Biochemist: The target is an Enterococcus protein containing a PTS EIIB type-3 domain. The site of interest is a mostly helical surface with adjoining loops, and the binder is a nanobody.

The target sequence is: MEKELVLENNQMKEKQIIVFGVTSMSTDSTLYTNLLITKMNNLAKKQHLLVHVDMHSISKLDQYAKAADVILLSPELSSMRESIVKDYPTKVIEVIDMKDYGLLNAKNILKKFLHH

The starting nanobody is: EVQLVESGGGLVQPGGSLTLSCAASGFTSDNIFYAWYRQAPGKKRELVAGISSDGDTVYADSVKGRFTISRDNAKNSVYLQMNSLRAEDTAVYYCAAFVVDPRRGKILRYWGQGTLVTVSS

Computed backbone of the complex, before any changes:
Amino acid sequence: MEKELVLENNQMKEKQIIVFGVTSMSTDSTLYTNLLITKMNNLAKKQHLLVHVDMHSISKLDQYAKAADVILLSPELSSMRESIVKDYPTKVIEVIDMKDYGLLNAKNILKKFLHH
Amino acid sequence: EVQLVESGGGLVQPGGSLTLSCAASGFTSDNIFYAWYRQAPGKKRELVAGISSDGDTVYADSVKGRFTISRDNAKNSVYLQMNSLRAEDTAVYYCAAFVVDPRRGKILRYWGQGTLVTVSS
């Protein structure tokens, strides 16, 4: 759903980060993605960052991608990055590094995208 | 050798409570993530609750507010407090541990043998 933006909302706009995962293909991926999202949102609250992180299955990409400011892909989705960039050329689209994902390094992940 | 040993399963009435325990041994890393999974007959194994090395937790929607995962690092143990039990909670419950090898970018998963929880009136 496209919405017309107001200038005051733009100055105070919360950045929407959406992590897409392959929950139907890996139970381990579901655990890590859920823990990562929890850590990212907790860190954002603690540091007073205007960021909200949601998770959705990659099968819902078209439904949620337009609302995202940043699209993050779990490491299992790395082969899809090029096609998604083509479909959403104005979005920030990145694959979460496997090391950061495995370590649940929410700080490093958020740091990379706050300066975009 | 890595081992996960579950205990505390049994027969309980609807509305009752049980505490599951999982004793972990043989791990050489402090960066261990634990989870409880369950599998009812004829169904896929599903995540019930998870807890990170830092103590952050996640829960399946079906158990939020009723189940609590916790860990005691001094005892290398993980617990699942189950309250307000329902018939649909009947399943074999498995303790799982996930160890991250950051140098190799690998996640190793270990399973216990399971403990049966039966909720029956």

How are the variants judged?

Structural biologist: Every structure and outcome here comes from computation, not from measurement. Each substitution is made in the best nanobody so far, the working design, and compared with it. Residues are numbered sequentially along each chain, without an antibody scheme.

Biochemist: The first round puts phenylalanine in place of Gly50, in CDR2. Does it enhance predicted affinity?

Structural biologist: The starting nanobody has no reliable docked position, so I cannot say what its residues touch. But no, predicted affinity is diminished. The variant's placement is uncertain too, and the start remains the working design.

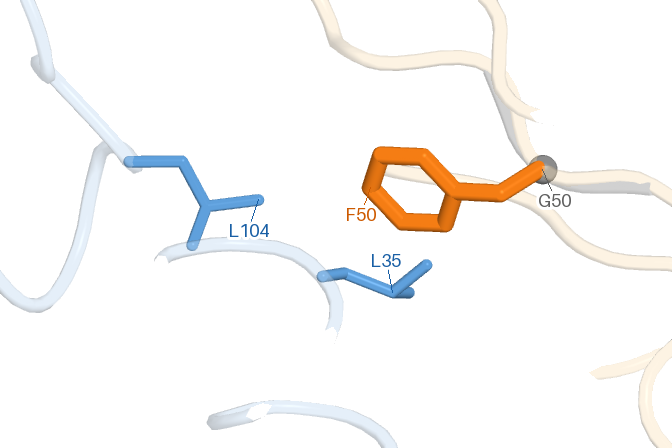
Phenylalanine (orange) in place of Gly50 (gray), with target Leu35 and Leu104 (blue) and the old binder laid onto the new pose. The close-ups each come from a single predicted structure, whose polar contacts are dashed; the text goes by what most predictions agree on, which may be fewer bonds.

Biochemist: Does tyrosine in place of Phe98, in CDR3, weaken binding?

Structural biologist: No, predicted binding looks unaffected. The ring gains a hydroxyl, but the nanobody still has no dependable pose, and phenylalanine stays.

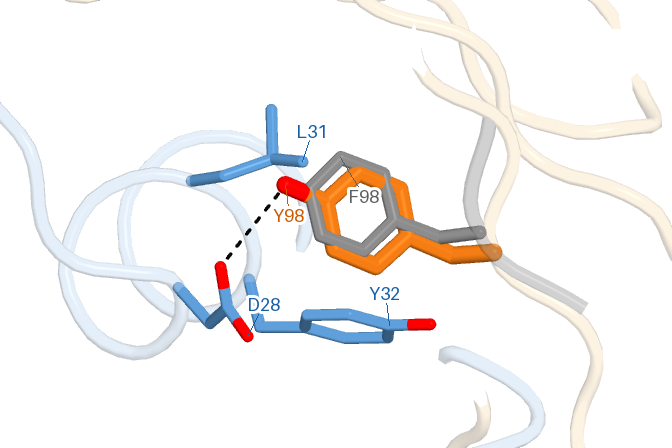
Tyrosine in place of Phe98, with target Asp28, Leu31 and Tyr32.

Biochemist: Explain what phenylalanine in place of Ala35, in CDR1, does to binding.

Structural biologist: It impairs predicted binding. The ring may be too bulky there, though I have no trustworthy contacts to support that.

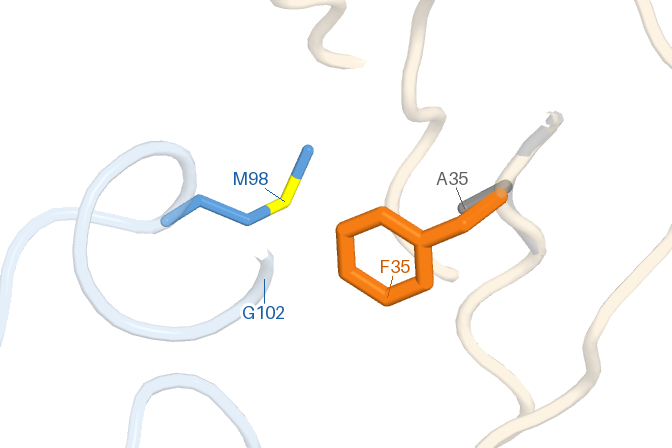
Phenylalanine in place of Ala35, with target Met98 and Gly102, the old binder overlaid on the new pose.

Biochemist: Does the variant with asparagine in place of Asp54, in CDR2, show enhanced affinity?

Structural biologist: No, its computed affinity is lower. Asparagine keeps roughly the same shape without the negative charge, so that charge may matter, but the docking is too uncertain to name a partner.

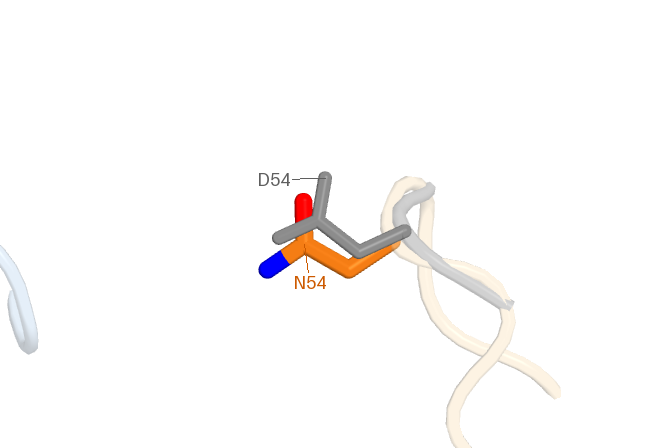
Asparagine in place of Asp54, the old binder overlaid on the new pose, with no target residue near enough to draw.

Biochemist: Does arginine in place of Gly105, in CDR3, weaken binding?

Structural biologist: Yes, it is predicted to. Glycine permits backbone turns that other residues resist, which this loop may need. With the interface unresolved, that is conjecture.

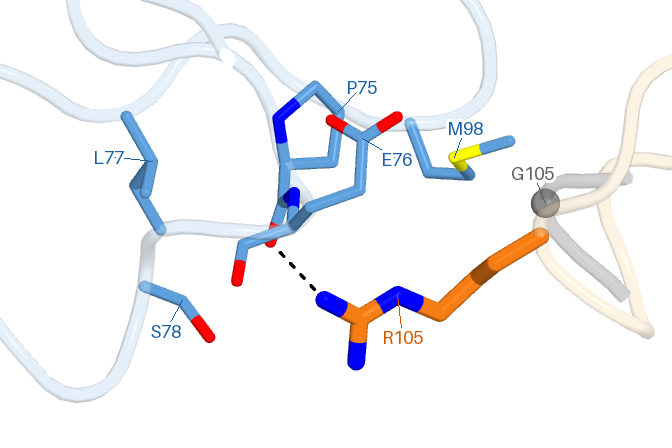
Arginine in place of Gly105, with target Pro75, Glu76, Leu77, Ser78 and Met98, the old binder overlaid on the new pose.

Biochemist: What does aspartate in place of Gly50 do to the nanobody's binding?

Structural biologist: It impairs modelled binding, again without a settled pose. A short acidic side chain and a large hydrophobic one have now both fared worse than glycine.

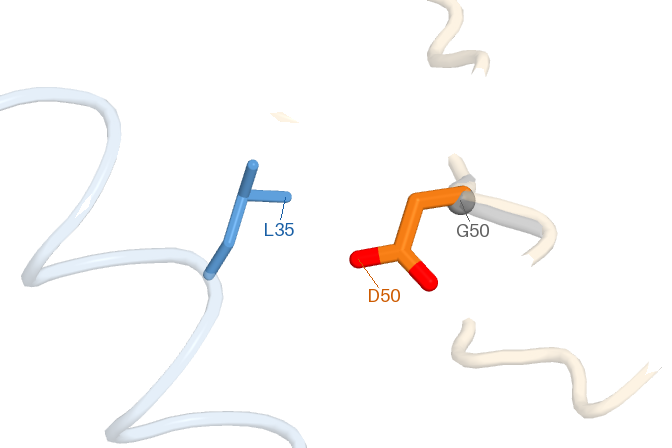
Aspartate in place of Gly50, with target Leu35, the old binder overlaid on the new pose.

Biochemist: Is affinity enhanced with glycine in place of Asp56, in CDR2?

Structural biologist: No, it is expected to fall. Losing the charge or loosening the loop could be responsible, and the uncertain placement cannot distinguish them.

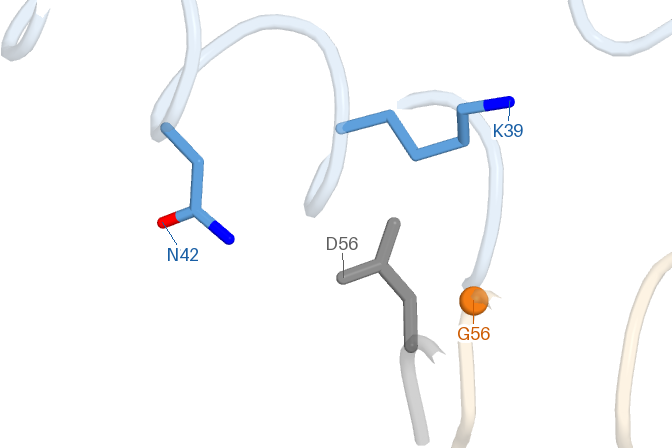
Glycine in place of Asp56, with target Lys39 and Asn42.

Biochemist: Does threonine in place of Gly50 weaken the nanobody's binding?

Structural biologist: Yes, in the prediction it does. No reliable contacts explain it, but even a modest polar side chain seems unwelcome there.

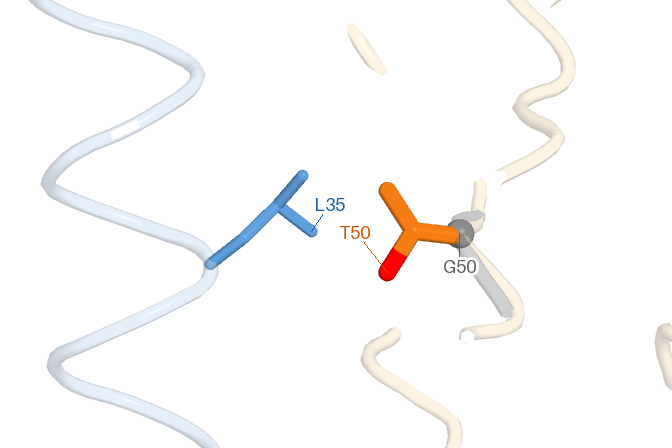
Threonine in place of Gly50, with target Leu35, the old binder overlaid on the new pose.

Biochemist: Explain the effect of tyrosine in place of Gly50.

Structural biologist: It impairs predicted binding, and the docking stays unsettled. Such different replacements all losing suggests that this position needs glycine's small size or backbone freedom.

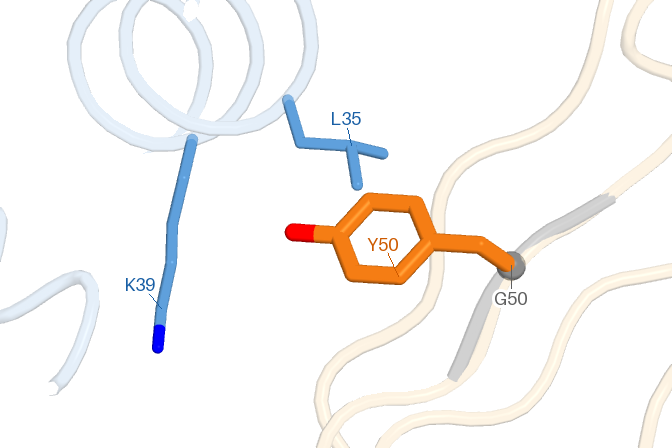
Tyrosine in place of Gly50, with target Leu35 and Lys39, the old binder overlaid on the new pose.

Biochemist: Does tryptophan in place of Ser52, in CDR2, enhance affinity over the working design?

Structural biologist: No, computed affinity is diminished. Bulk is a possible cause, though there is no firm pose to check. The working design is still the starting sequence.

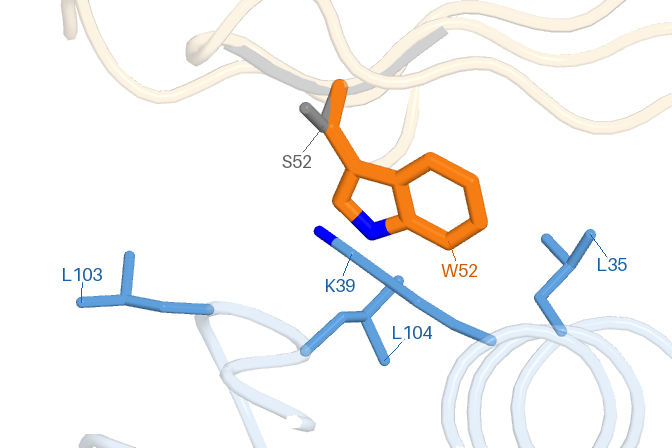
Tryptophan in place of Ser52, with target Leu35, Lys39, Leu103 and Leu104, the old binder overlaid on the new pose.

Biochemist: Does valine in place of Phe33, in CDR1, weaken binding?

Structural biologist: Phe33 has no contacts I can assign. And no, the substitution greatly strengthens predicted binding. The nanobody now takes a well-defined position, with Val33 against target Leu31 and Tyr32. I infer that a compact hydrophobic side chain fits this helix, whereas the larger ring keeps the surfaces from meeting. This variant becomes the working design.

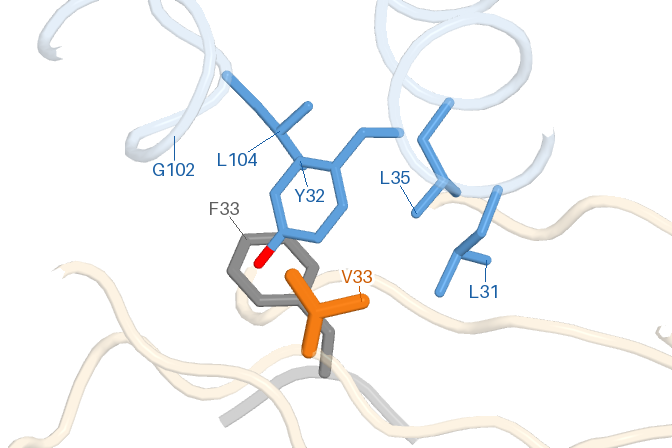
Valine in place of Phe33, with target Leu31, Tyr32, Leu35, Gly102 and Leu104.

Biochemist: On that background, what does phenylalanine in place of Ser52 do?

Structural biologist: Ser52 rests against target Leu35, and replacing it severely impairs predicted binding. The ring reaches target Leu35, Lys39 and Leu104, but the nanobody shifts. Its Val33 trades target Leu31 and Tyr32 for Leu104, and its Ala35 loses Leu31, while its Tyr37 gains packing and a backbone hydrogen bond with that leucine. As tryptophan also lost here, large rings probably disturb how the binder sits. Serine stays.

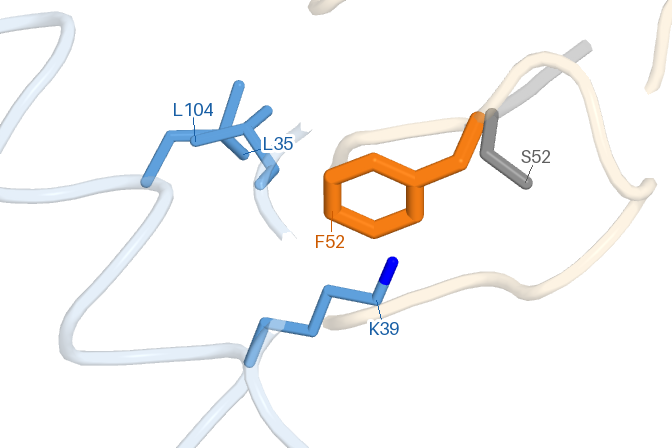
Phenylalanine in place of Ser52, with target Leu35, Lys39 and Leu104, the old binder overlaid on the new pose.

Biochemist: The next round puts tyrosine in place of Val100, in CDR3. Is affinity enhanced?

Structural biologist: Val100 lies against target Gly102 and Leu103. Yes, predicted affinity is enhanced. Tyrosine keeps both contacts and extends to target Met98 and Lys99. Its broad ring probably covers more nonpolar surface, which methionine and the hydrocarbon stem of lysine can both supply. Tyr100 joins Val33 in the working design.

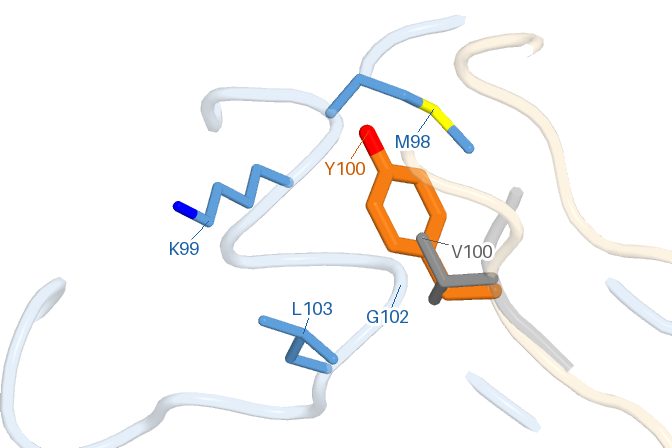
Tyrosine in place of Val100, with target Met98, Lys99, Gly102 and Leu103.

Biochemist: Does methionine in place of Asn31, in CDR1, weaken binding?

Structural biologist: Asn31 only grazes target Leu103. No, modelled binding looks unaffected. Methionine makes the same glancing contact, so the position seems too peripheral for added hydrophobicity to help. Asparagine is kept.

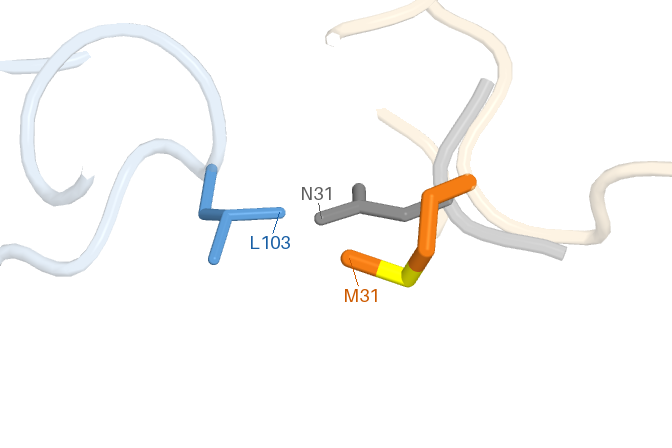
Methionine in place of Asn31, with target Leu103.

Biochemist: Explain what valine in place of Phe98 does to binding.

Structural biologist: The nanobody's Phe98 spans target Asp28, Leu31 and Tyr32. The substitution impairs predicted binding. Valine retains only Tyr32, and a new contact between binder Val33 and target Leu35 does not compensate. The position appears to need an aromatic ring's reach, consistent with tyrosine being tolerated earlier. Phe98 stays.

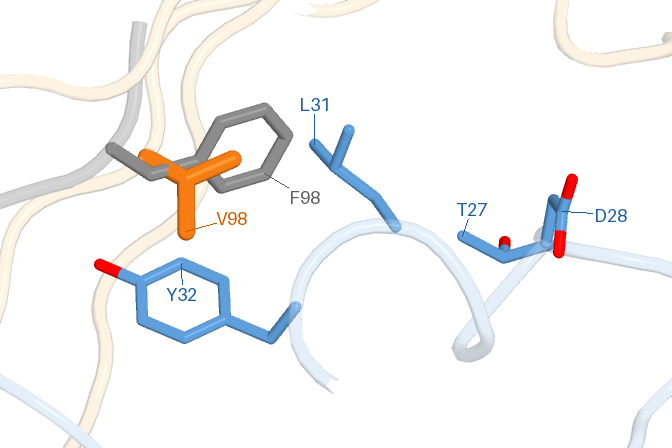
Valine in place of Phe98, with target Thr27, Asp28, Leu31 and Tyr32.

Biochemist: With Val33 and Tyr100 in the nanobody, does tyrosine in place of Gly50 enhance affinity?

Structural biologist: Gly50 just brushes target Leu31 and Leu35. No, predicted affinity is sharply diminished. Tyrosine presses against both leucines, and binder Val33 gains Leu35. However, binder Ala35 and Leu47 lose target Leu31, and binder Ile107 loses target Gly102. A side chain here seems to disrupt the surrounding fit, which would agree with every earlier replacement. Glycine is retained.

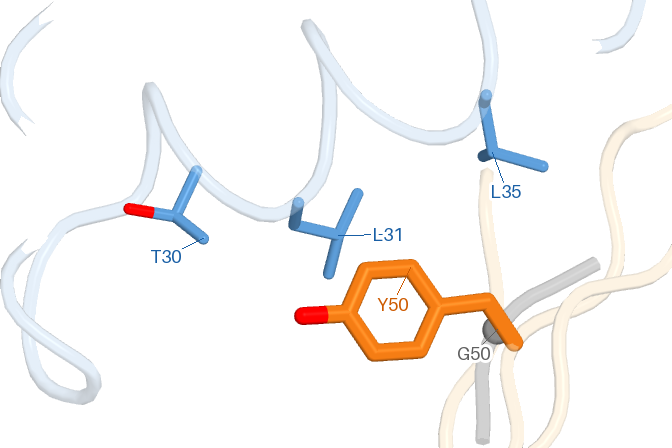
Tyrosine in place of Gly50, with target Thr30, Leu31 and Leu35.

Biochemist: Does leucine in place of Thr57, in CDR2, weaken binding?

Structural biologist: Thr57 makes only marginal contact with target Leu35 and Thr38. No, computed binding looks about the same. Leucine skims the same residues, so it probably buries little extra surface. The hydrogen bond from framework Tyr37 to the backbone of target Thr27 disappears without evident cost. The working design keeps threonine.

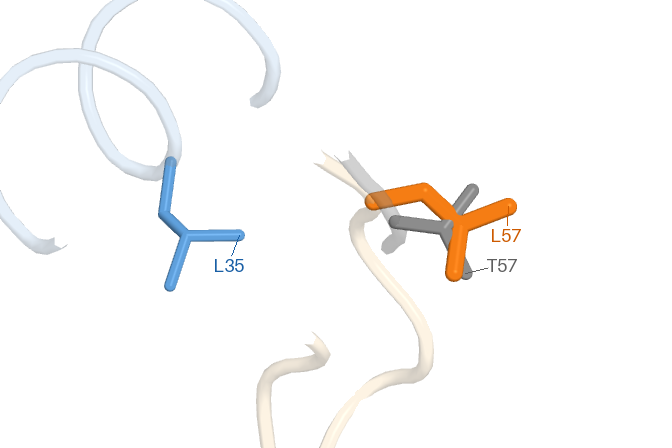
Leucine in place of Thr57, with target Leu35.

Biochemist: What does phenylalanine in place of Tyr100 do to the nanobody's binding?

Structural biologist: Tyr100 covers target Met98, Lys99, Gly102 and Leu103. The substitution leaves predicted binding essentially unchanged. Phenylalanine covers the same patch, suggesting that the advantage over valine comes from the ring and owes little to the hydroxyl. Tyrosine stays.

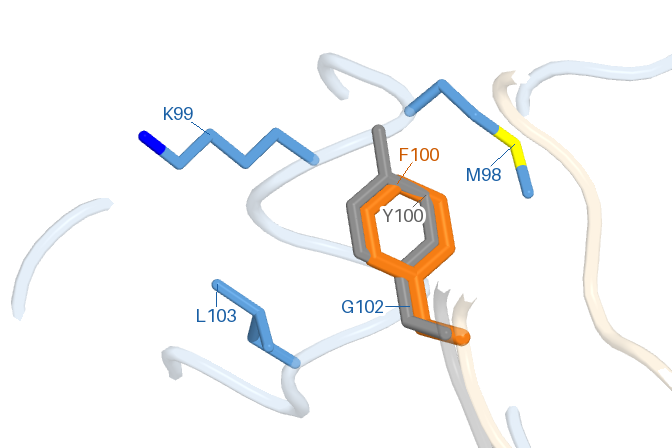
Phenylalanine in place of Tyr100, with target Met98, Lys99, Gly102 and Leu103.

Biochemist: Which design comes out best overall?

Structural biologist: The one with valine in place of Phe33 and tyrosine in place of Val100. Its predicted binding is far better than the start's, and its interface is modelled with confidence.

Its sequence is: EVQLVESGGGLVQPGGSLTLSCAASGFTSDNIVYAWYRQAPGKKRELVAGISSDGDTVYADSVKGRFTISRDNAKNSVYLQMNSLRAEDTAVYYCAAFVYDPRRGKILRYWGQGTLVTVSS

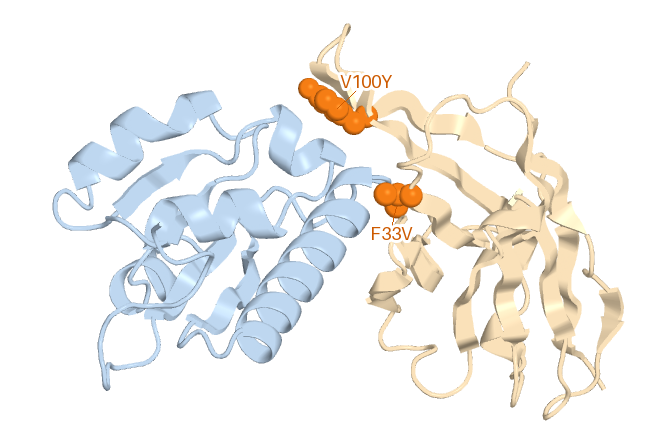
The whole final complex, with the target pale blue, the binder pale orange and the side chains that differ from the start, Val33 and Tyr100, as orange spheres.

Biochemist: So what does this target want from a binder?

Structural biologist: The predictions favor a close hydrophobic fit against the target helix bearing Leu31, Tyr32 and Leu35. Small or aliphatic binder side chains supply much of it. Val33 meets target Leu31 and Tyr32, Ala35 and framework Leu47 meet Leu31, Ser52 meets Leu35, and Val58 meets Asn34 and Leu35. Binder position 50 does best as glycine.

In CDR3 they favor rings. Binder Phe98 reaches across target Asp28, Leu31 and Tyr32, while tyrosine or phenylalanine at position 100 covers target Met98, Lys99, Gly102 and Leu103. Binder Ile107 links the two patches, touching target Tyr32, Met98, Tyr101 and Gly102.

Complementary charges complete the modelled interface. Binder Asp54 and Asp56 form salt bridges with target Lys39, which may explain why replacing either fared worse, although those comparisons lacked a reliable pose. Binder Arg109 pairs with target Asp28, and binder Tyr37 hydrogen-bonds to the backbone of target Thr27, but no round substitutes either.

The predictions disfavor large rings at binder positions 33, 35, 50 and 52, valine at 98 and arginine at 105. Added hydrophobicity at the marginal positions 31 and 57 brings no evident gain. They favor extra bulk only where it reaches more of the target without displacing the contacts around it.